Engineer: The target is the ribosomal silencing factor RsfS from Bacillota: MALSPKEIVDIAHQAADDKKAKDITVLDISHISIICDYFLICTGGSRTQVQSVAEHIEEKLEEAGVKPLRKEGFREGTWILLDYGDVVVHVFQEMERDFYNLERLWGDAQVVEISAKA

The starting nanobody, numbered sequentially along its chain, is: QVQLVESGGGLVQAGDSLRVSCAGSGFTSRFMWMGWFRQAPGKEREFVASILYNGMAEYADSVRGRFTISRDNAESMMYLQMNSLKPEDTAVYYCAAALEFTINPHDPDKYDYWGQGTQVTVSS

Predicted starting complex, target first:
């Protein structure tokens, strides 16, 4: 059974939180992008933590039957991209997140709050 | 359908400036990256510059400080201002666009759409 984009976001968000990622933010970009509904953006404090967060997200989604279509940046560990089609996960070190500032990339994107308990 | 058309190429002298433009049709305001690549006779196509939807730009080392990339999302335009031109800048300049977000905008394989190119010739 395929997961909805929201379910993918929810699993990825929890997985990032499990590994103590900071500033986990979900952007709804569906009104701008024709191929993607959500960005999930989070921050790790080091290359090792960034890699650990990304690996854990991948593991939890694979347990739910979902594999990424594309992965970028794992070896460098400064900005890792996991592409799940409708959802793209971004795991940054702080400097790279500040520089690219994806939250301000799409002025029309809406921040989606993930409820701690639903 | 998406189409990209370059213009503004020409023959100039070393040290001159030139501005090339890329006009898009279709949904060019939805491209995550737009970029310029160039190809000199007998050489492989090489990265020149790219610009993210929000205006953040990346440049090849050979043009950094001399070239400026910009985009106007509302008008579906991208520009390359080329200052202090050198004979080694002589090439066909190609406009390219990518739908998918990538951390590797230098890689031509990440770009989905390409223009037909405009010739820039810099004489000594």
């Amino acid at each position: 059974m395929a997961l909805s984009p929201k379910e993918i976001v929810d699993i990825a968000h929890q997985a990032a939180d499990d590994k103590k990622a900071k500033d986990i933010t979900v952007l709804d970009i569906s009104h701008i992008s024709i191929i993607c509904d959500y960005f999930l953006i989070c921050t790790g404090g080091s290359r090792t933590q960034v890699q650990s967060v990304a690996e854990h997200i991948e593991e939890k989604l694979e347990e739910a039957g979902v594999k990424p279509l594309r992965k970028e940046g794992f070896r460098e560990g400064t900005w890792i991209l996991l592409d799940y089609g409708d959802v793209v996960v971004h795991v940054f070190q702080e400097m790279e997140r500040d520089f690219y500032n994806l939250e301000r990339l799409w002025g029309d994107a809406q921040v989606v709050e993930i409820s701690a308990k639903a | 359908q998406v189409q990209l058309v370059e213009s503004g190429g020409g023959l100039v002298q070393a040290g001159d400036s030139l501005r090339v433009s890329c006009a898009g049709s279709g949904f060019t305001s939805r491209f995550m990256w737009m970029g310029w690549f160039r190809q000199a006779p007998g050489k492989e196509r090489e990265f020149v510059a790219s610009i993210l939807y929000n205006g953040m730009a990346e440049y090849a080392d050979s043009v950094r400080g001399r070239f400026t990339i910009s985009r106007d999302n509302a008008e579906s335009m991208m520009y390359l201002q080329m200052n202090s031109l050198k004979p080694e800048d002589t090439a066909v300049y190609y406009c390219a666009a990518a739908l998918e977000f990538t951390i590797n905008p230098h890689d031509p394989d990440k770009y989905d759409y390409w223009g037909q190119g405009t010739q820039v010739t810099v004489s000594s």

How does it sit?

Analyst: All structures and binding changes here are computed predictions, not measurements. In CDR3, Phe101 nestles among target Phe39, Trp79, Leu81, His90, Leu102 and Trp106, while binder Thr102, Ile103 and Lys110 engage target Glu72. CDR1 and CDR2 reach target Ile34, Tyr100, Leu105 and Trp106.

Engineer: With that as the template, is p.Tyr53Phe + p.Glu100Arg a downgrade?

Analyst: No, a predicted upgrade, and the new template. Glu100 pairs with target Arg70 but lies near target Asp83; Arg100 forms a salt bridge with Asp83 instead, plausibly relieving repulsion. Residue 53 also moves from target Trp106 to Ile32, so neither replacement earns sole credit.

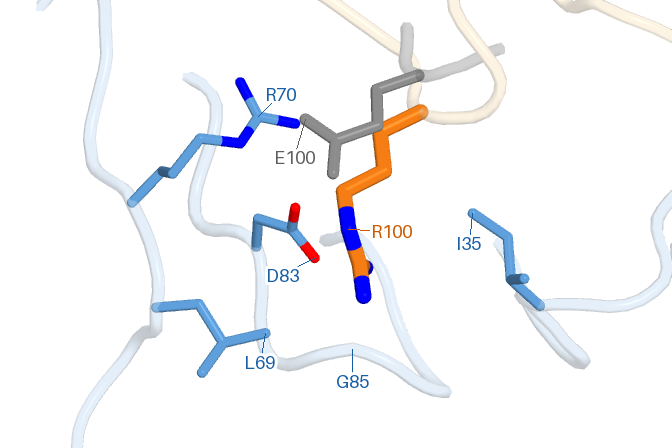
p.Glu100Arg, old side chain gray and new orange, with target Ile35, Arg70 and Asp83 in blue. Dashes in these pictures mark polar contacts in a single prediction; only those that persist from model to model count as bonds in the text.

Engineer: Does p.Phe53Val + p.Leu99Ile + p.Ile103Lys damage the interface?

Analyst: Yes, predicted binding suffers. Lys103 keeps the backbone hydrogen bond to target Glu72 but loses target Leu81, perhaps because charge suits that greasy patch poorly. Binder Phe101 also loses target Leu102.

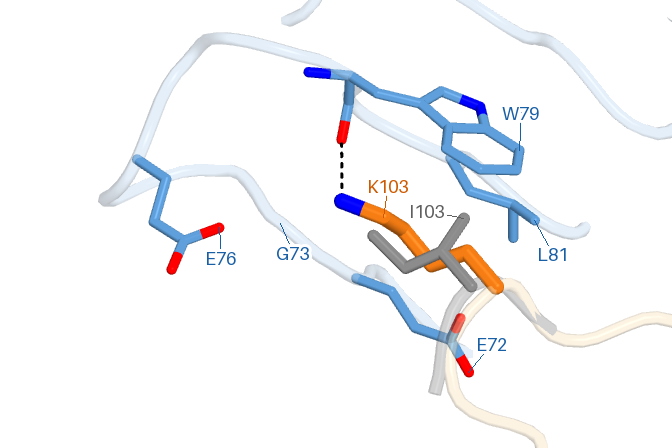
p.Ile103Lys with target Glu72, Trp79 and Leu81.

Engineer: Is p.Arg100Glu + p.Phe101Ile + p.Ile103Val stronger or weaker than the template?

Analyst: Far weaker, as modelled. The original side chains meet target Asp83 and the hydrophobic strand surface, but this candidate cannot be placed reliably, so its contacts are unknown.

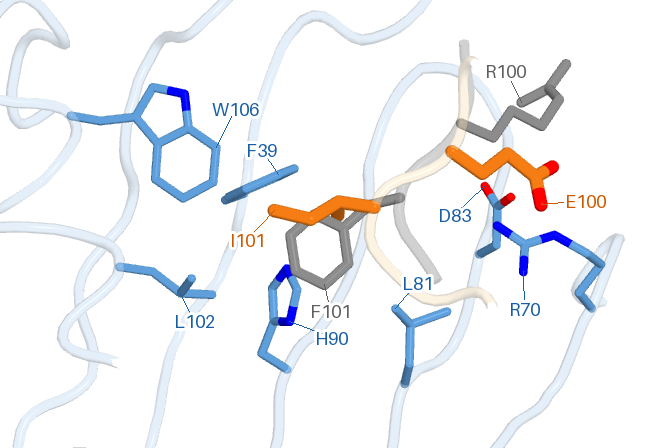
p.Arg100Glu + p.Phe101Ile overlaid on the earlier pose, with target Phe39, Arg70 and Asp83.

Engineer: Is the binder improved by p.Arg30Ser + p.Leu99Gln?

Analyst: Apparently not; predicted binding is about level, and the template stays. Ser30 gives up target Ile32, and Gln99 only grazes target Ile34 and Ile35, suggesting that neither original side chain is essential.

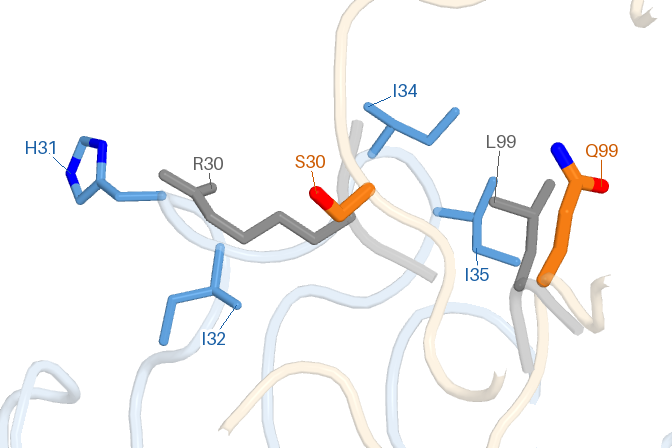
p.Arg30Ser + p.Leu99Gln with target Ile32, Ile34 and Ile35.

Engineer: Should p.Arg100Gln + p.Ile103Leu count as a downgrade?

Analyst: Yes, a predicted downgrade. Gln100 trades the salt bridge with target Asp83 for a hydrogen bond to target Arg70. Leu103 keeps isoleucine's partners, though its different branching could also matter.

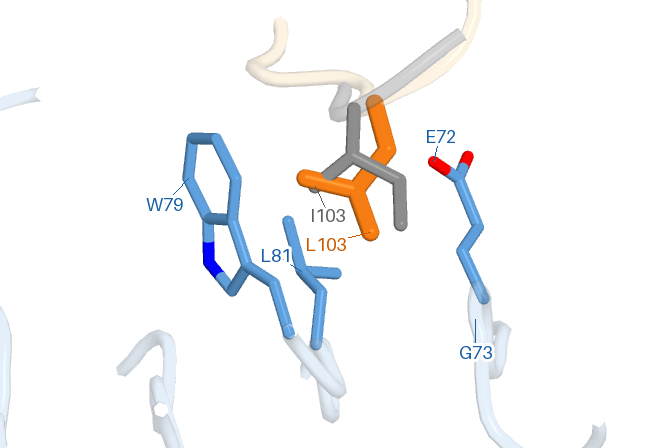
p.Ile103Leu with target Glu72, Trp79 and Leu81.

Engineer: Does p.Leu52Val + p.Arg100Pro harm the interface?

Analyst: No, binding is expected to hold, and the template stays. The pose shifts: Pro100 meets target Phe39, Leu102 and Trp106, and Val52 meets target Phe99 and Tyr100. These gains may offset the lost bridge to target Asp83.

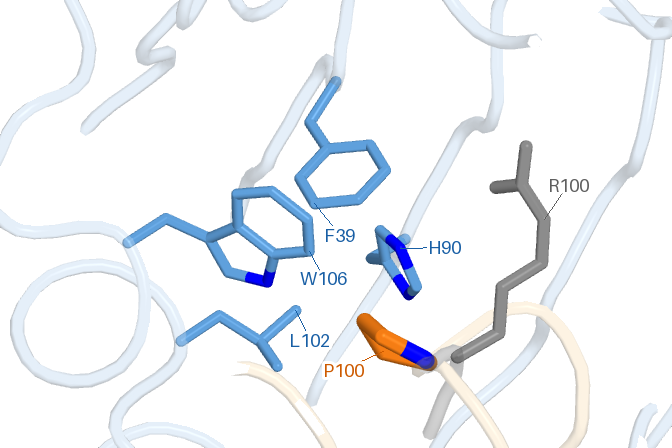
p.Arg100Pro, with the old binder overlaid on the new pose, beside target Phe39, His90, Leu102 and Trp106.

Engineer: Is p.Ser29Gln + p.Phe53Glu + p.Arg100Gly stronger or weaker?

Analyst: Weaker, by prediction. Gln29 gains target Ile34, but Glu53 finds no lasting partner and Gly100 has no side chain to pair with target Asp83. The losses seem to outweigh the gain.

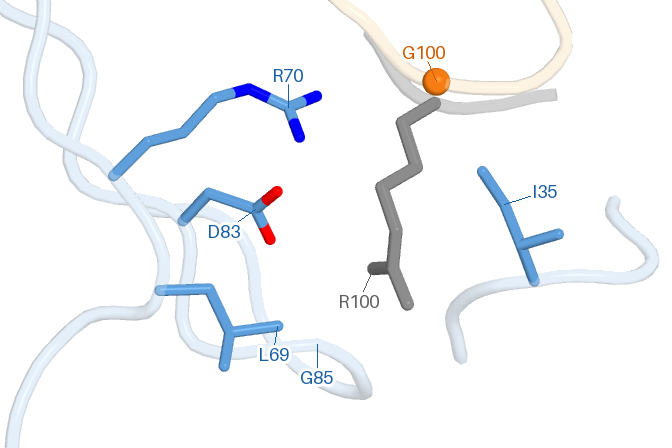
p.Arg100Gly with target Ile35, Arg70 and Asp83.

Engineer: Does p.Asn54Arg + p.Asn104Asp improve the binder?

Analyst: It appears not; predicted binding worsens sharply, with no dependable placement. In the template, Asn54 rests against target Leu105 and Asn104 skims target Glu72. Added bulk at the former or charge repulsion at the latter could be responsible.

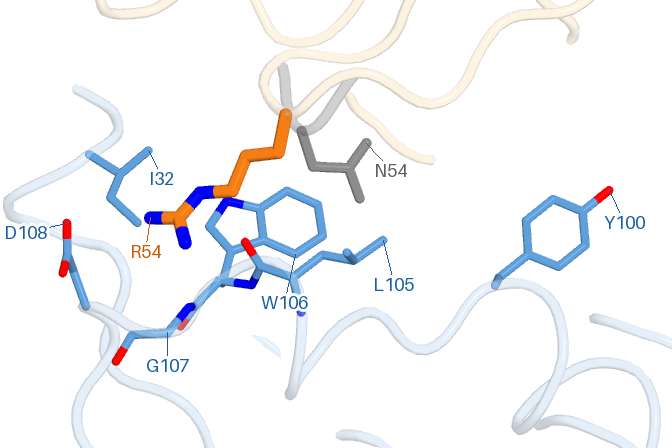
p.Asn54Arg overlaid on the earlier pose, with target Tyr100, Leu105 and Trp106.

Engineer: Is p.Phe101Ile + p.Ile103Val a step down?

Analyst: Yes, a large predicted drop, again without a trustworthy pose, so this pair does harm even with binder Arg100 retained. Isoleucine branches near the backbone and may fit Phe101's pocket badly, but neither replacement is isolated.

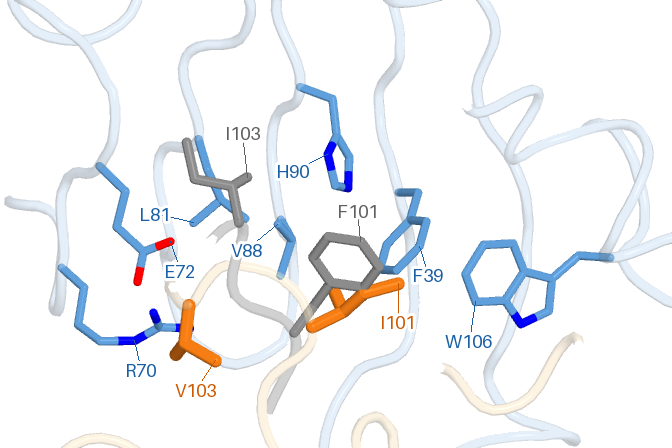
p.Phe101Ile + p.Ile103Val overlaid on the earlier pose, with target Phe39, Glu72, Leu81 and His90.

Engineer: Would p.Arg30Phe + p.Leu52Thr + p.Thr102Glu damage the interface?

Analyst: Yes, computed binding suffers severely, leaving the pose uncertain. Binder Thr102 hydrogen-bonds to target Glu72, and a glutamate there might repel that partner, though the other replacements may contribute.

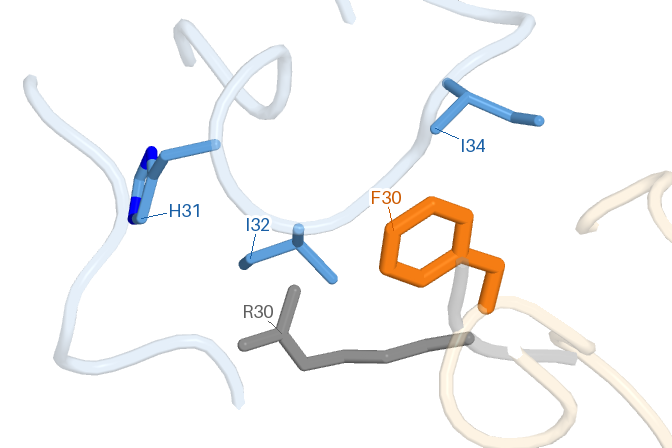
p.Arg30Phe overlaid on the earlier pose, with target His31, Ile32 and Ile34.

Engineer: Is p.Leu52Phe + p.Phe53Met + p.Ile103Trp a stronger or weaker binder?

Analyst: Much weaker in the prediction, with no reliable contacts to inspect. Ile103 fits against target Trp79 and Leu81, where tryptophan may be too large; binder position 52 grows too.

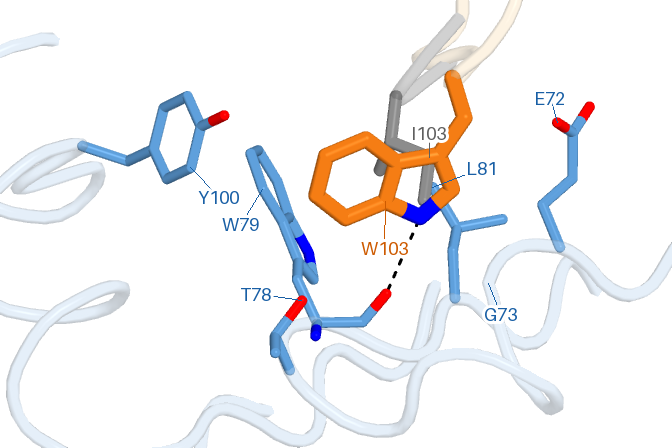
p.Ile103Trp with target Glu72, Trp79 and Leu81.

Engineer: Is p.Arg30Met + p.Thr102Tyr an improvement?

Analyst: Apparently not; predicted binding falls steeply and the placement is unresolved. Since binder position 30 tolerates serine in an earlier candidate, suspicion falls on swapping Thr102, a small hydrogen-bond partner of target Glu72, for a bulky ring.

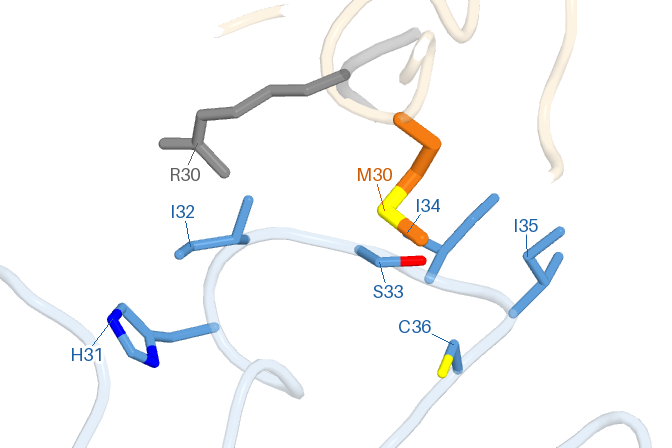
p.Arg30Met overlaid on the earlier pose, with target Ile32, Ile34 and Ile35.

Engineer: Is p.Arg100His + p.Phe101Leu a downgrade?

Analyst: No, a predicted upgrade, and it becomes the template. His100 keeps target Ile35 without the Asp83 bridge, and Leu101 holds the pocket apart from target Leu81. Those losses don't explain the gain, but CDR2 might: Phe53 now reaches target Leu102, and Asn54 hydrogen-bonds to the backbone of target Asn101.

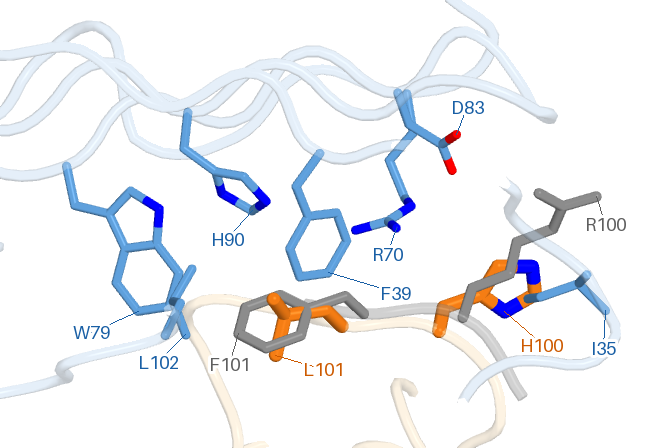
p.Arg100His + p.Phe101Leu with target Ile35, Phe39, Asp83 and His90.

Engineer: Does p.Leu101Tyr + p.Lys110Arg hurt the interface?

Analyst: Yes, modelled binding suffers greatly. Tyr101 adds a hydrogen bond to target Trp106, but the pose shifts and binder Asn54 loses its bonds to the target backbone. Arg110 keeps the salt bridge to target Glu72 while approaching target Arg70, a possible repulsion.

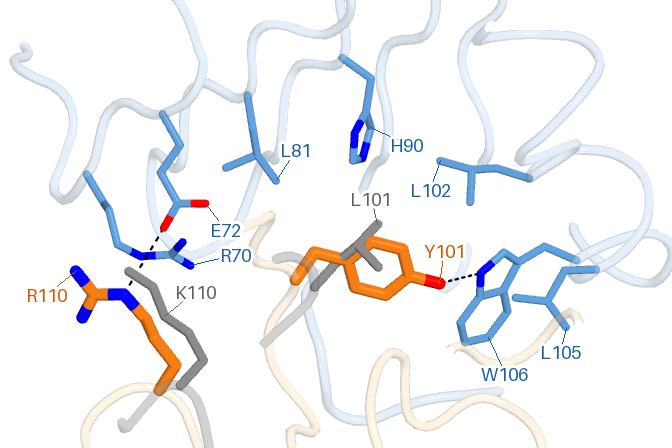
p.Leu101Tyr + p.Lys110Arg with target Arg70, Glu72, His90 and Trp106.

Engineer: Is p.Phe53Leu + p.Met56Ala + p.Ile103Val stronger or weaker?

Analyst: Stronger, as computed, making it the template. Val103 keeps isoleucine's contacts. Leu53 and Ala56 touch less than their predecessors, and binder Leu101 loses target Trp79 and His90, but binder Trp33 and Leu52 gain target Tyr100. Smaller side chains may let these neighbors settle closer.

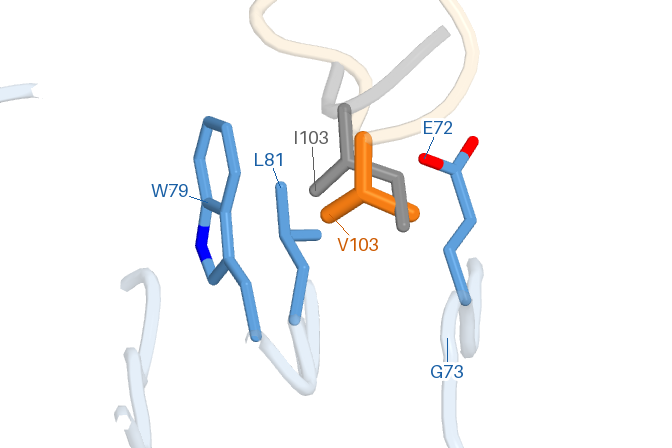
p.Ile103Val with target Glu72, Trp79 and Leu81.

Engineer: Is the binder improved by p.Leu99Tyr + p.Leu101Glu?

Analyst: It appears not; predicted binding worsens. Tyr99, like leucine, only brushes the target. Glu101 puts a charge against target Phe39, Leu81 and His90, where shedding its water is probably costly.

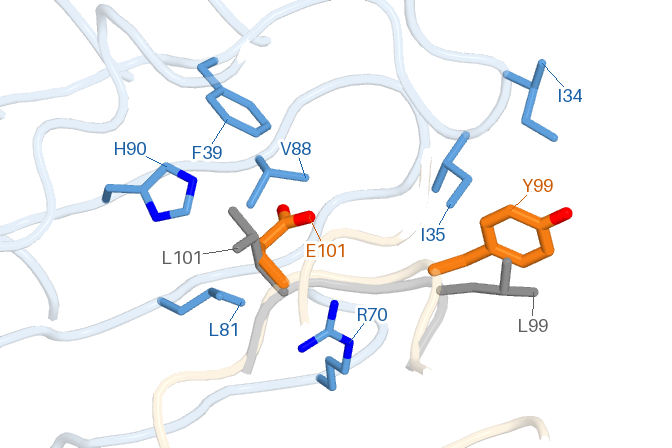
p.Leu99Tyr + p.Leu101Glu with target Ile35, Phe39, Leu81 and His90.

Engineer: Should p.Ala56Trp + p.Ala57Ser + p.Val103Leu be considered a downgrade?

Analyst: Yes, a large one by prediction. Trp56 reaches target Tyr100, while binder Trp33, Leu52 and Glu58 lose contacts with it, suggesting that the big ring displaces them. Ser57 has no stable partner, and Leu103 keeps valine's contacts, though neither can be cleared of blame.

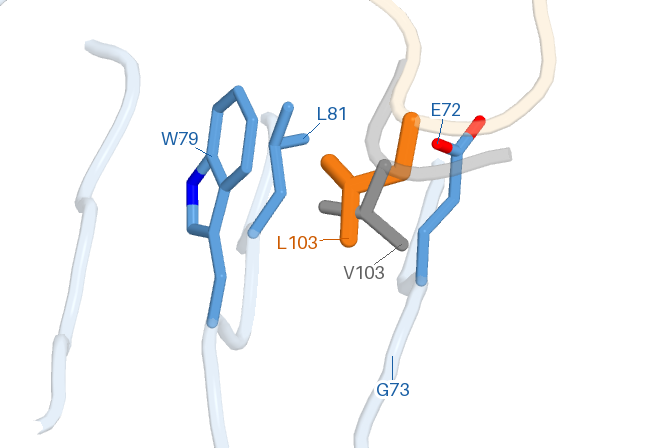
p.Val103Leu with target Glu72, Trp79 and Leu81.

Engineer: Which design is best overall?

Analyst: The one carrying p.Tyr53Leu + p.Met56Ala + p.Glu100His + p.Phe101Leu + p.Ile103Val, predicted to bind far better than the start, with a confidently modelled interface: QVQLVESGGGLVQAGDSLRVSCAGSGFTSRFMWMGWFRQAPGKEREFVASILLNGAAEYADSVRGRFTISRDNAESMMYLQMNSLKPEDTAVYYCAAALHLTVNPHDPDKYDYWGQGTQVTVSS

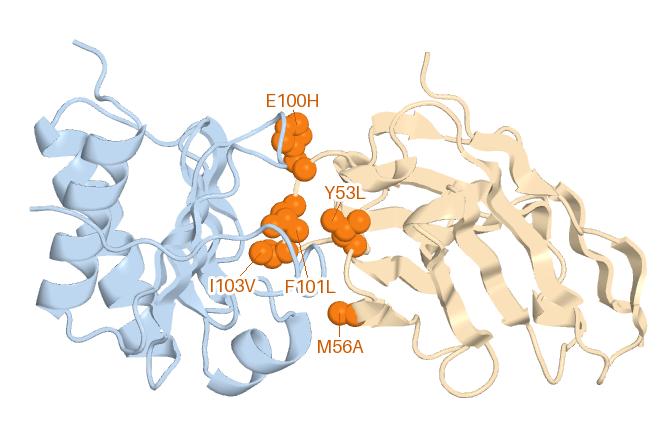
The final complex, target pale blue and binder pale orange, with side chains that differ from the start as orange spheres.

Engineer: What does this target want from a binder?

Analyst: In CDR3, the predictions favor leucine or phenylalanine at 101, against target Phe39 and Leu102, and valine or isoleucine at 103, against target Trp79 and Leu81. Their backbones hydrogen-bond to target Arg70 and Glu72, respectively, and binder Thr102 and Lys110 also hold Glu72. Position 100 accepts histidine or arginine, so a salt bridge there looks optional.

In CDR2, they favor Leu53 against target Leu105 and Trp106, Asn54 bonding to the target backbone, and a small residue at 56, apparently leaving target Tyr100 open to binder Trp33, Leu52 and Glu58.

They disfavor charge at binder 101 or 103, isoleucine or tyrosine at 101, leucine or tryptophan at 103, acid or bulk at 102, arginine at 54 and tryptophan at 56. Every candidate combines replacements, so these preferences remain inferences.